Designing a minibinder for a Restriction endonuclease type IV Mrr domain-containing protein

Target sequence: MEQIYAQRVLSIKLGQSGQYEKECIENNTLRLGYREVDHQFCITQQWDKVHNYFTTEAGAKSFVATSHTNQVKQFYEEGPDTLWITFYANKLWWCFSNPEITLWDDKTKTRPVIGSWSDKDINGNLLLSGNISGKLLKTQGFRGTICSVIEHKYALAKINGEQMQEVVEVEQALANLKTKLTLLIQNLQWKDFETLVDLIFRQAGWQRVSDTGKTQKTLDLDLFAPVTGERAIVQIKAQSNIHEFQDYLKKFELMNNYDRFFYVVHTFVSTLNRIPEQEDNKVNLYLVDKVSELTISAGLTEWVIKKTT

Starting minibinder: SREERRKSLRRWLEELREFFEDELEELKENGSDDEEEEREIEELLEFVEELLEDIDEEEEEERR

Folding the sequences together gives this model.
Amino acid sequence: MEQIYAQRVLSIKLGQSGQYEKECIENNTLRLGYREVDHQFCITQQWDKVHNYFTTEAGAKSFVATSHTNQVKQFYEEGPDTLWITFYANKLWWCFSNPEITLWDDKTKTRPVIGSWSDKDINGNLLLSGNISGKLLKTQGFRGTICSVIEHKYALAKINGEQMQEVVEVEQALANLKTKLTLLIQNLQWKDFETLVDLIFRQAGWQRVSDTGKTQKTLDLDLFAPVTGERAIVQIKAQSNIHEFQDYLKKFELMNNYDRFFYVVHTFVSTLNRIPEQEDNKVNLYLVDKVSELTISAGLTEWVIKKTT
Amino acid sequence: SREERRKSLRRWLEELREFFEDELEELKENGSDDEEEEREIEELLEFVEELLEDIDEEEEEERR
């Protein structure tokens, strides 16, 4: 999808309690209430009369009447190159719209969306509210219906899948850290590597089952995850090959008490590296690059540095 | 459950078989300058095939 451009970004609430949201999103419209505002004044651009309605009939002070008038005016007059956003279902939605105003029997007005409302950036990724800065989310606090989006550059950047330069730099530093940390992990004394793996699983919430020496003679770790109720075994190898991995998989397949198997190999093995991940995560082959990634996620980077200094 | 785990493992192995069969066919079309890679792919196919056979045999025994 091509990048989008907009000089103006407006936020619209689709009903004061969101009552228009579902219909507007599904039918690709924007909808404005302001039911007592005269439609003829709006389509003939008599905005002074709309302002007068707010001051005289609605009893609003002049600056409030101006705010209401401007919101109605924006709904009627903004062209097809204005970007509209709304928040619905924990997502940011966006569209462009043609100023073809339809008055309905209930006195609400609609204008059509060009194409459809989108909850995705141009790369197809969802625009989840949880992944959006509070600076933009605070737009929802505006008490009116339509407002200019102060953080319009950020909104456009999010829709275009753009990253801030600082974020790009952090991601690059993290990738470089992973590469360098992998080298340190490869130099760990074997017992320290076993300890690192144990700490990684501990930080992920796995608990060692108290070992009375009965369940499996060849496993290195027998684990329980209290949050999920899963049991897992972990086998940690200094070196391995495809035949050893196969043998352990055969053993795991016969076990009734375990939900997941982790096979962790310290030394690089090209044949094992060719095995794609299993989507269901019942069998997990972790080579040193994955261990490095997990080390960072577990907050164990400094621990590895100390063990290799 | 173990039955769900076995179903998941079988599906994964069947996908791996198709993936490695396609890779091996592509390598053979491109010539013999990758003999080590061909051997590795063939080893991986053997790995997948033997596991699928073991799962099939285990299922047959359990139905008895």

Nothing here is measured in a lab: every structure and outcome is a computed prediction.

How do the binder mutations E23V, E37Q and F47Y together change affinity for the target?

Result: They probably lower it greatly. On the binder's second helix, F47 leaves the target's hydrophobic I242, F245, L249 and I275 as tyrosine, whose hydroxyl allows a hydrogen bond to target D247. Nearby, the neutral Q37 trades a salt bridge with target R274 for a hydrogen bond to the T271 backbone. Position 23, on the first helix, is marginal either way. The binder shifts, and the blame cannot be divided. The start remains the working design.

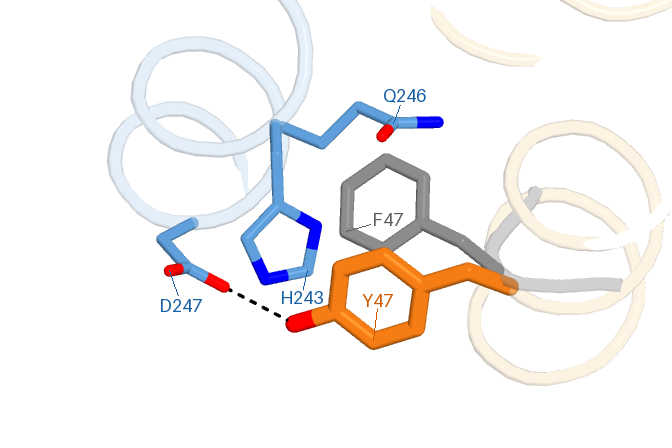
F47Y near target H243, Q246 and D247, with the old binder overlaid on the new pose, the old side chain gray, the new orange and target residues blue. Dashes in these pictures mark polar contacts in a single prediction; the discussion ignores those that don't recur across predictions.

What do R5D, E37Q and F47N do to affinity?

Result: They are predicted to lower it sharply, and are dropped. The variant cannot be placed reliably, so only the old contacts guide us. R5, on the first helix, hydrogen-bonds to the target backbone at F252, E253, M255 and Y258, which a short, acidic aspartate could hardly imitate. Losing the charge of E37 and the ring of F47 may add to the damage.

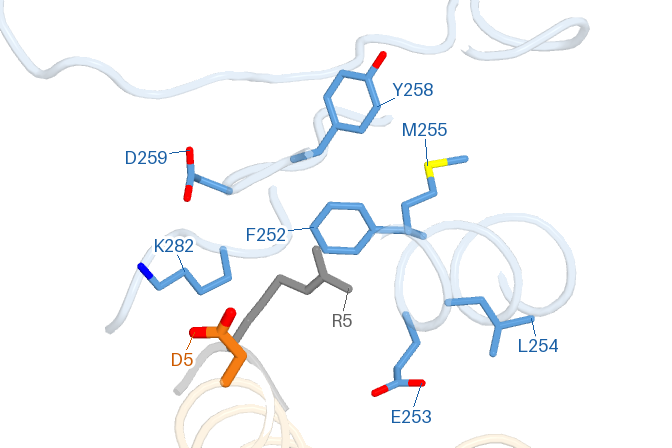
R5D overlaid on the earlier pose, near target F252, E253, M255 and Y258.

Assume E50L is introduced. Is binding predicted to drop?

Result: Yes, it is predicted to drop. E50, on the second helix, hydrogen-bonds to target Q246, whereas leucine can only rest against it. The backbone of binder F47 also loses its bond to Q246. A greasy side chain may suit this polar neighbor poorly, and E50 stays.

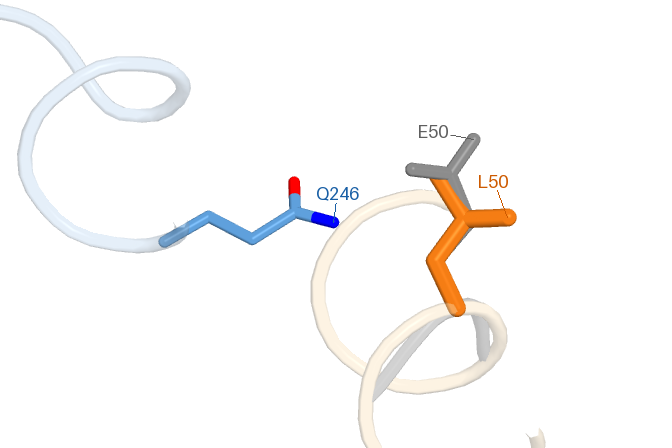
L50 beside target Q246, with the old binder overlaid on the E50L pose.

How do L16I, E37Y and L51F change affinity?

Result: They probably lower it. On the first helix, I16 keeps target P276 and adds I275. On the second, F51 exchanges target Q246 for E253, and Y37 lies against target T271 and L272 instead of pairing with R274. The lost salt bridge is a plausible cost, though it is not tested alone. None is kept.

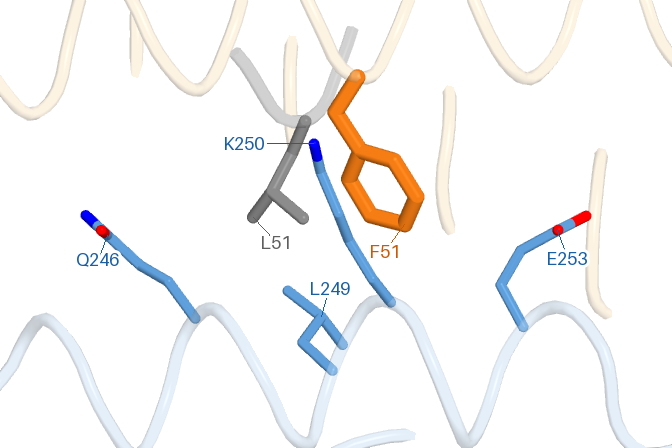
L51F among target Q246, L249, K250 and E253.

What does E50N do to affinity?

Result: It raises predicted affinity, and N50 enters the working design. Asparagine rests against target Q246, and the hydrogen bonds from E50 and the binder's F47 backbone disappear. Leucine does the same with the opposite outcome, so contacts do not explain the gain. Perhaps this site prefers a small, neutral, polar side chain.

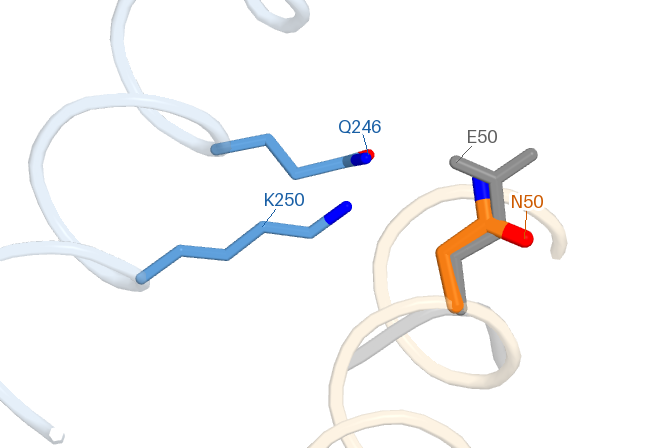
E50N beside target Q246 and K250.

Assume R2P, R5K and R6Q are introduced. Is binding predicted to drop?

Result: Yes, it is predicted to drop steeply, and all are discarded. No trustworthy complex emerges. These arginines open the first helix, where R2 and R6 form salt bridges with target E253 and R5 grips the target backbone. Proline and glutamine lack the charge, while lysine keeps it but lacks arginine's broad fan of hydrogen-bond donors. Any of these losses could matter.

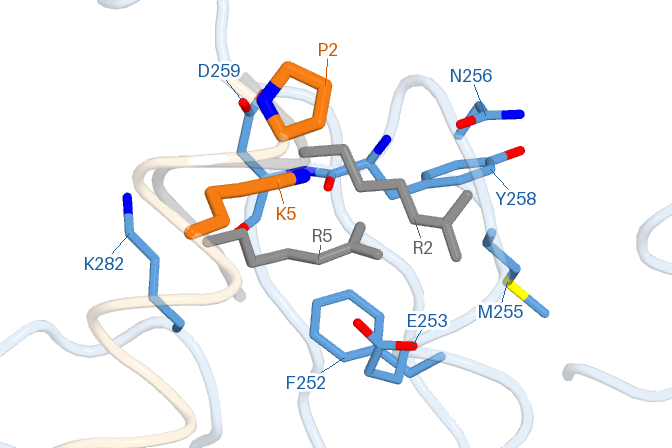
R5K and R2P overlaid on the earlier pose, near target F252, E253, N256 and Y258.

How do E37D, E40Q and E58N change affinity?

Result: They probably raise it, and all join the working design. The shorter D37 preserves the salt bridge to target R274. Q40 replaces its own salt bridge to R274 with a hydrogen bond and still bonds to target S270. Near the end of the second helix, N58 keeps touching target L254 and gains a hydrogen bond to E253. Removing a negative charge near that glutamate may help, but the credit belongs to the set.

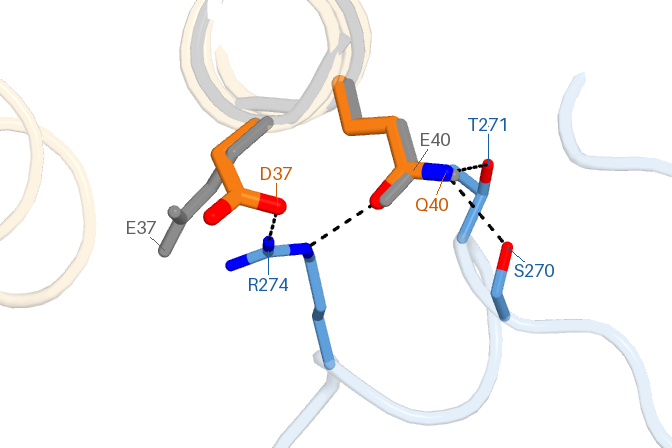
E40Q and E37D near target S270, T271 and R274.

What do L9W, L44H and F47Y do to affinity?

Result: They lower predicted affinity greatly, and are rejected. The binder's position becomes uncertain. In the working design, L9 on the first helix meets target F252 and V283, while L44 and F47 on the second share target I242 and I275. A bulky tryptophan, a polar histidine and an added hydroxyl could each upset this hydrophobic fit.

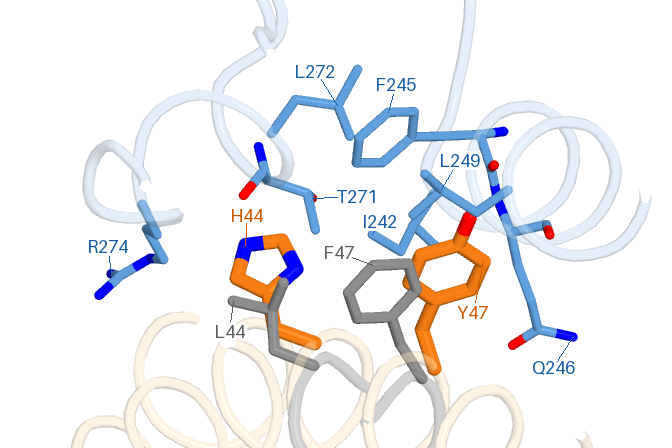
F47Y and L44H overlaid on the earlier pose, near target I242, F245, L249 and R274.

Assume E23D is introduced. Is binding predicted to drop?

Result: No, it is predicted to stay about level. By now E23 forms a salt bridge with target R274, and the shorter aspartate makes no lasting contact. Binder S8 loses hydrogen bonds to target Q278 while binder E15 gains one. The bridge seems dispensable, perhaps because binder D37 also pairs with R274. With nothing gained, E23 stays.

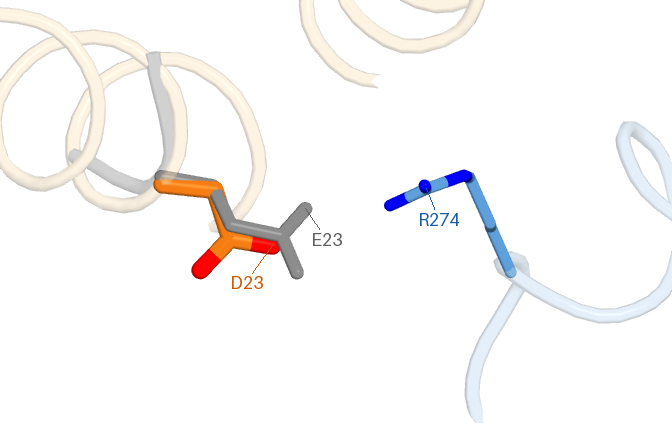
E23D near target R274.

How does I41V change affinity?

Result: It probably leaves it about unchanged. This second-helix position only grazes target R274 with either side chain, so removing a methyl group likely costs little. I41 stays.

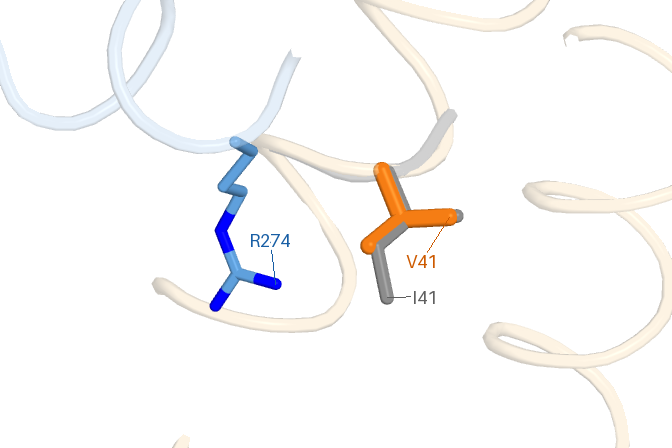
I41V near target R274.

What do F19M, F20L and L51Y do to affinity?

Result: They are expected to lower it. The first-helix rings F19 and F20 lie against target P276 and R274 respectively, but M19 only brushes these and L20 loses steady contact. Y51 keeps target L249 and gives up Q246 and K250 for E253. Flat rings may cover proline and arginine better, though the change at 51 could also be responsible. None is carried forward.

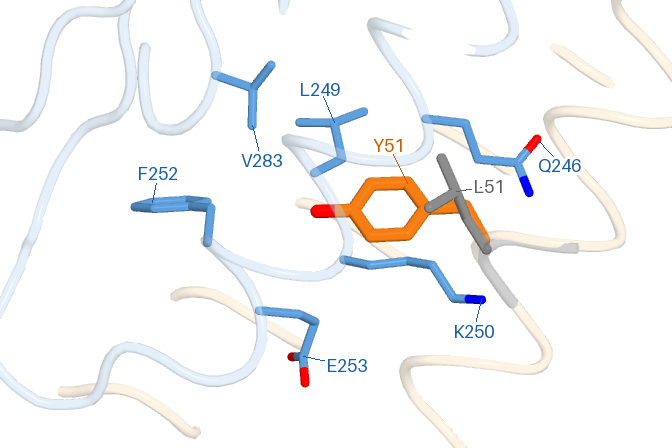
L51Y among target Q246, L249, K250 and E253.

Assume L16M is introduced. Is binding predicted to drop?

Result: No, it is predicted to hold roughly steady. Methionine keeps leucine's contact with target P276 and also reaches I275, while binder L9 loses target F252. Either hydrophobic side chain seems adequate here, and L16 is retained.

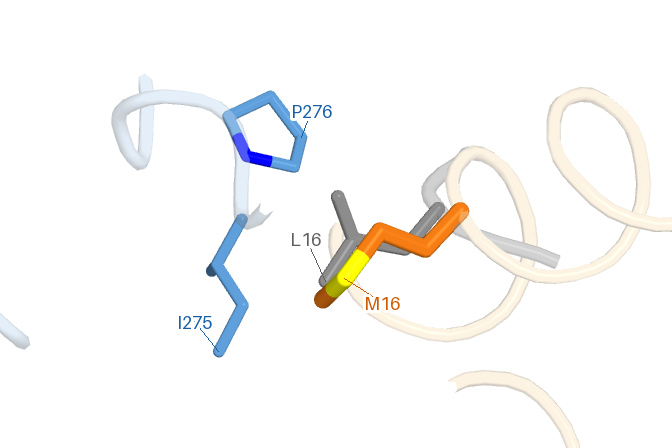
L16M beside target I275 and P276.

How does R6A change affinity?

Result: It probably lowers it, so R6 stays. Arginine forms a salt bridge with target E253, which the small, uncharged alanine scarcely reaches. Because this mutation comes alone, it suggests that the bridge is worth having even with binder R2 pairing with the same glutamate.

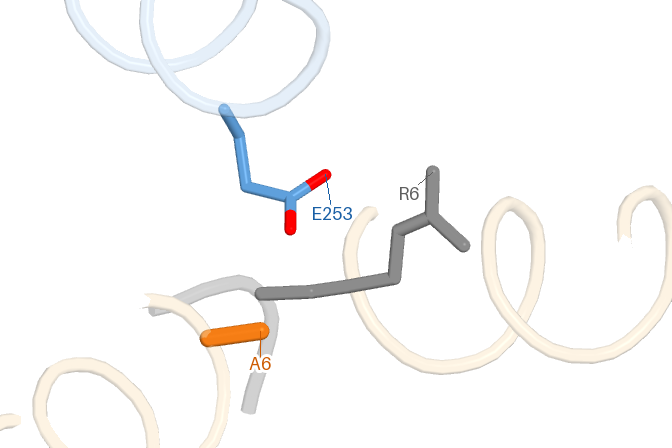
R6A near target E253.

What does I41L do to affinity?

Result: It leaves predicted affinity much the same. Leucine sits more fully against target R274 than isoleucine does, yet brings no clear benefit. Together with valine, it suggests a tolerant position at the interface's edge. I41 is kept.

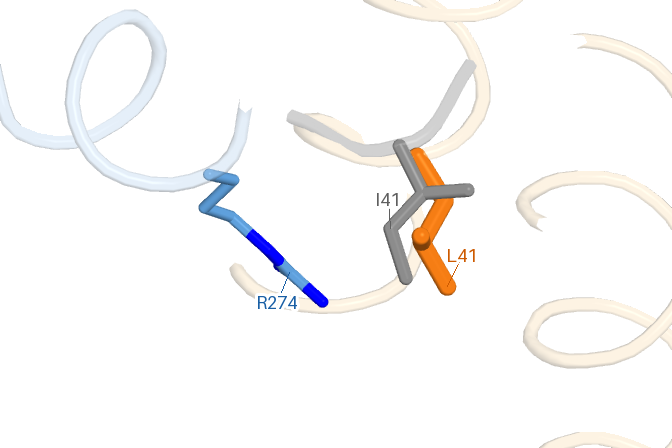
I41L beside target R274.

Assume L51I is introduced. Is binding predicted to drop?

Result: No, it is predicted to remain about level. Isoleucine touches target Q246, L249 and K250 just as leucine does, although binder F47 loses target I275. Similar size and greasiness seem to suffice, and L51 remains.

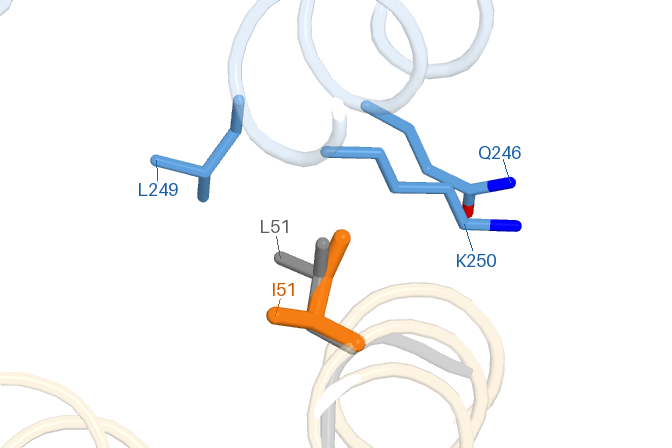
L51I among target Q246, L249 and K250.

How does W12I change affinity?

Result: It probably lowers it drastically, and W12 stays. The variant has no dependable placement on the target. From the middle of the first helix, tryptophan spans target I275, Q278 and V283. Isoleucine is hydrophobic too but much smaller, which suggests that the broad ring is an anchor.

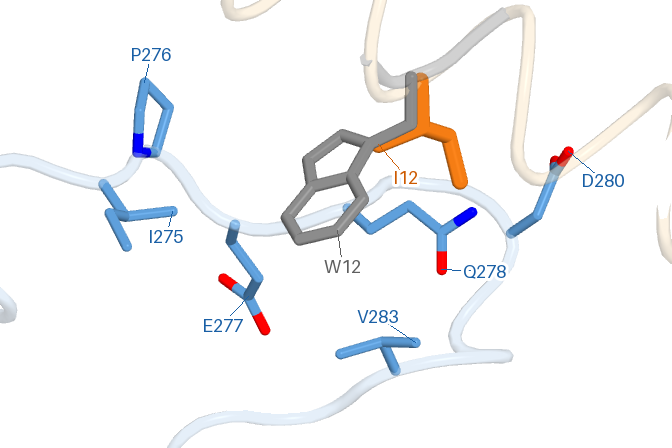
W12I overlaid on the earlier pose, near target I275, Q278 and V283.

The best design overall carries E50N from round 5 and E37D, E40Q and E58N from round 7. It is predicted to bind far better than the start, with a confidently modelled interface in which N50 also hydrogen-bonds to target Q246.

Final sequence: SREERRKSLRRWLEELREFFEDELEELKENGSDDEEDERQIEELLEFVENLLEDIDENEEEERR

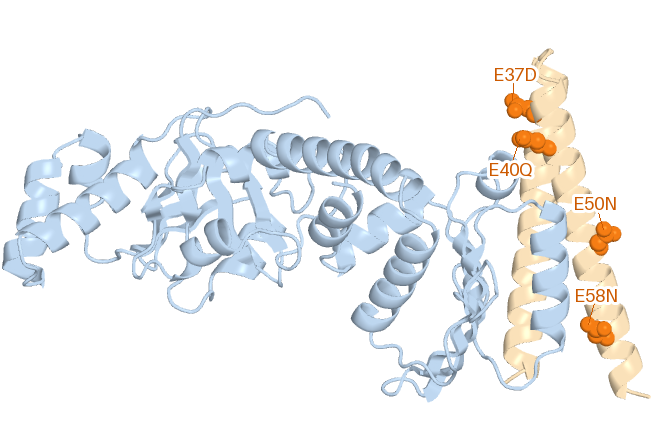
The whole final complex, with the target pale blue, the binder pale orange and side chains that differ from the start as orange spheres.

So what does this target want? The predictions favor a hydrophobic center, with binder W12, L9, L44 and F47 covering the target's I242, F245, L249, F252, I275 and V283. The case for a large ring at 12 is the most direct, since the others change only in groups. They also favor arginines at binder positions 2, 5 and 6, facing target E253 and the surrounding backbone, with R6 supported by a lone mutation.

Around the rim, the predictions favor an acid at binder 37 for target R274, asparagine at 50 for target Q246 and, as part of a set, neutral amides at 40 and 58. Binder positions 16, 41 and 51 accept the similar hydrophobic residues tried alone, and 23 accepts either acid. They argue against shrinking W12, stripping R6 or placing leucine at 50 and, less certainly, against polar groups at 44 and 47, rings at 51 or losing the rings at 19 and 20.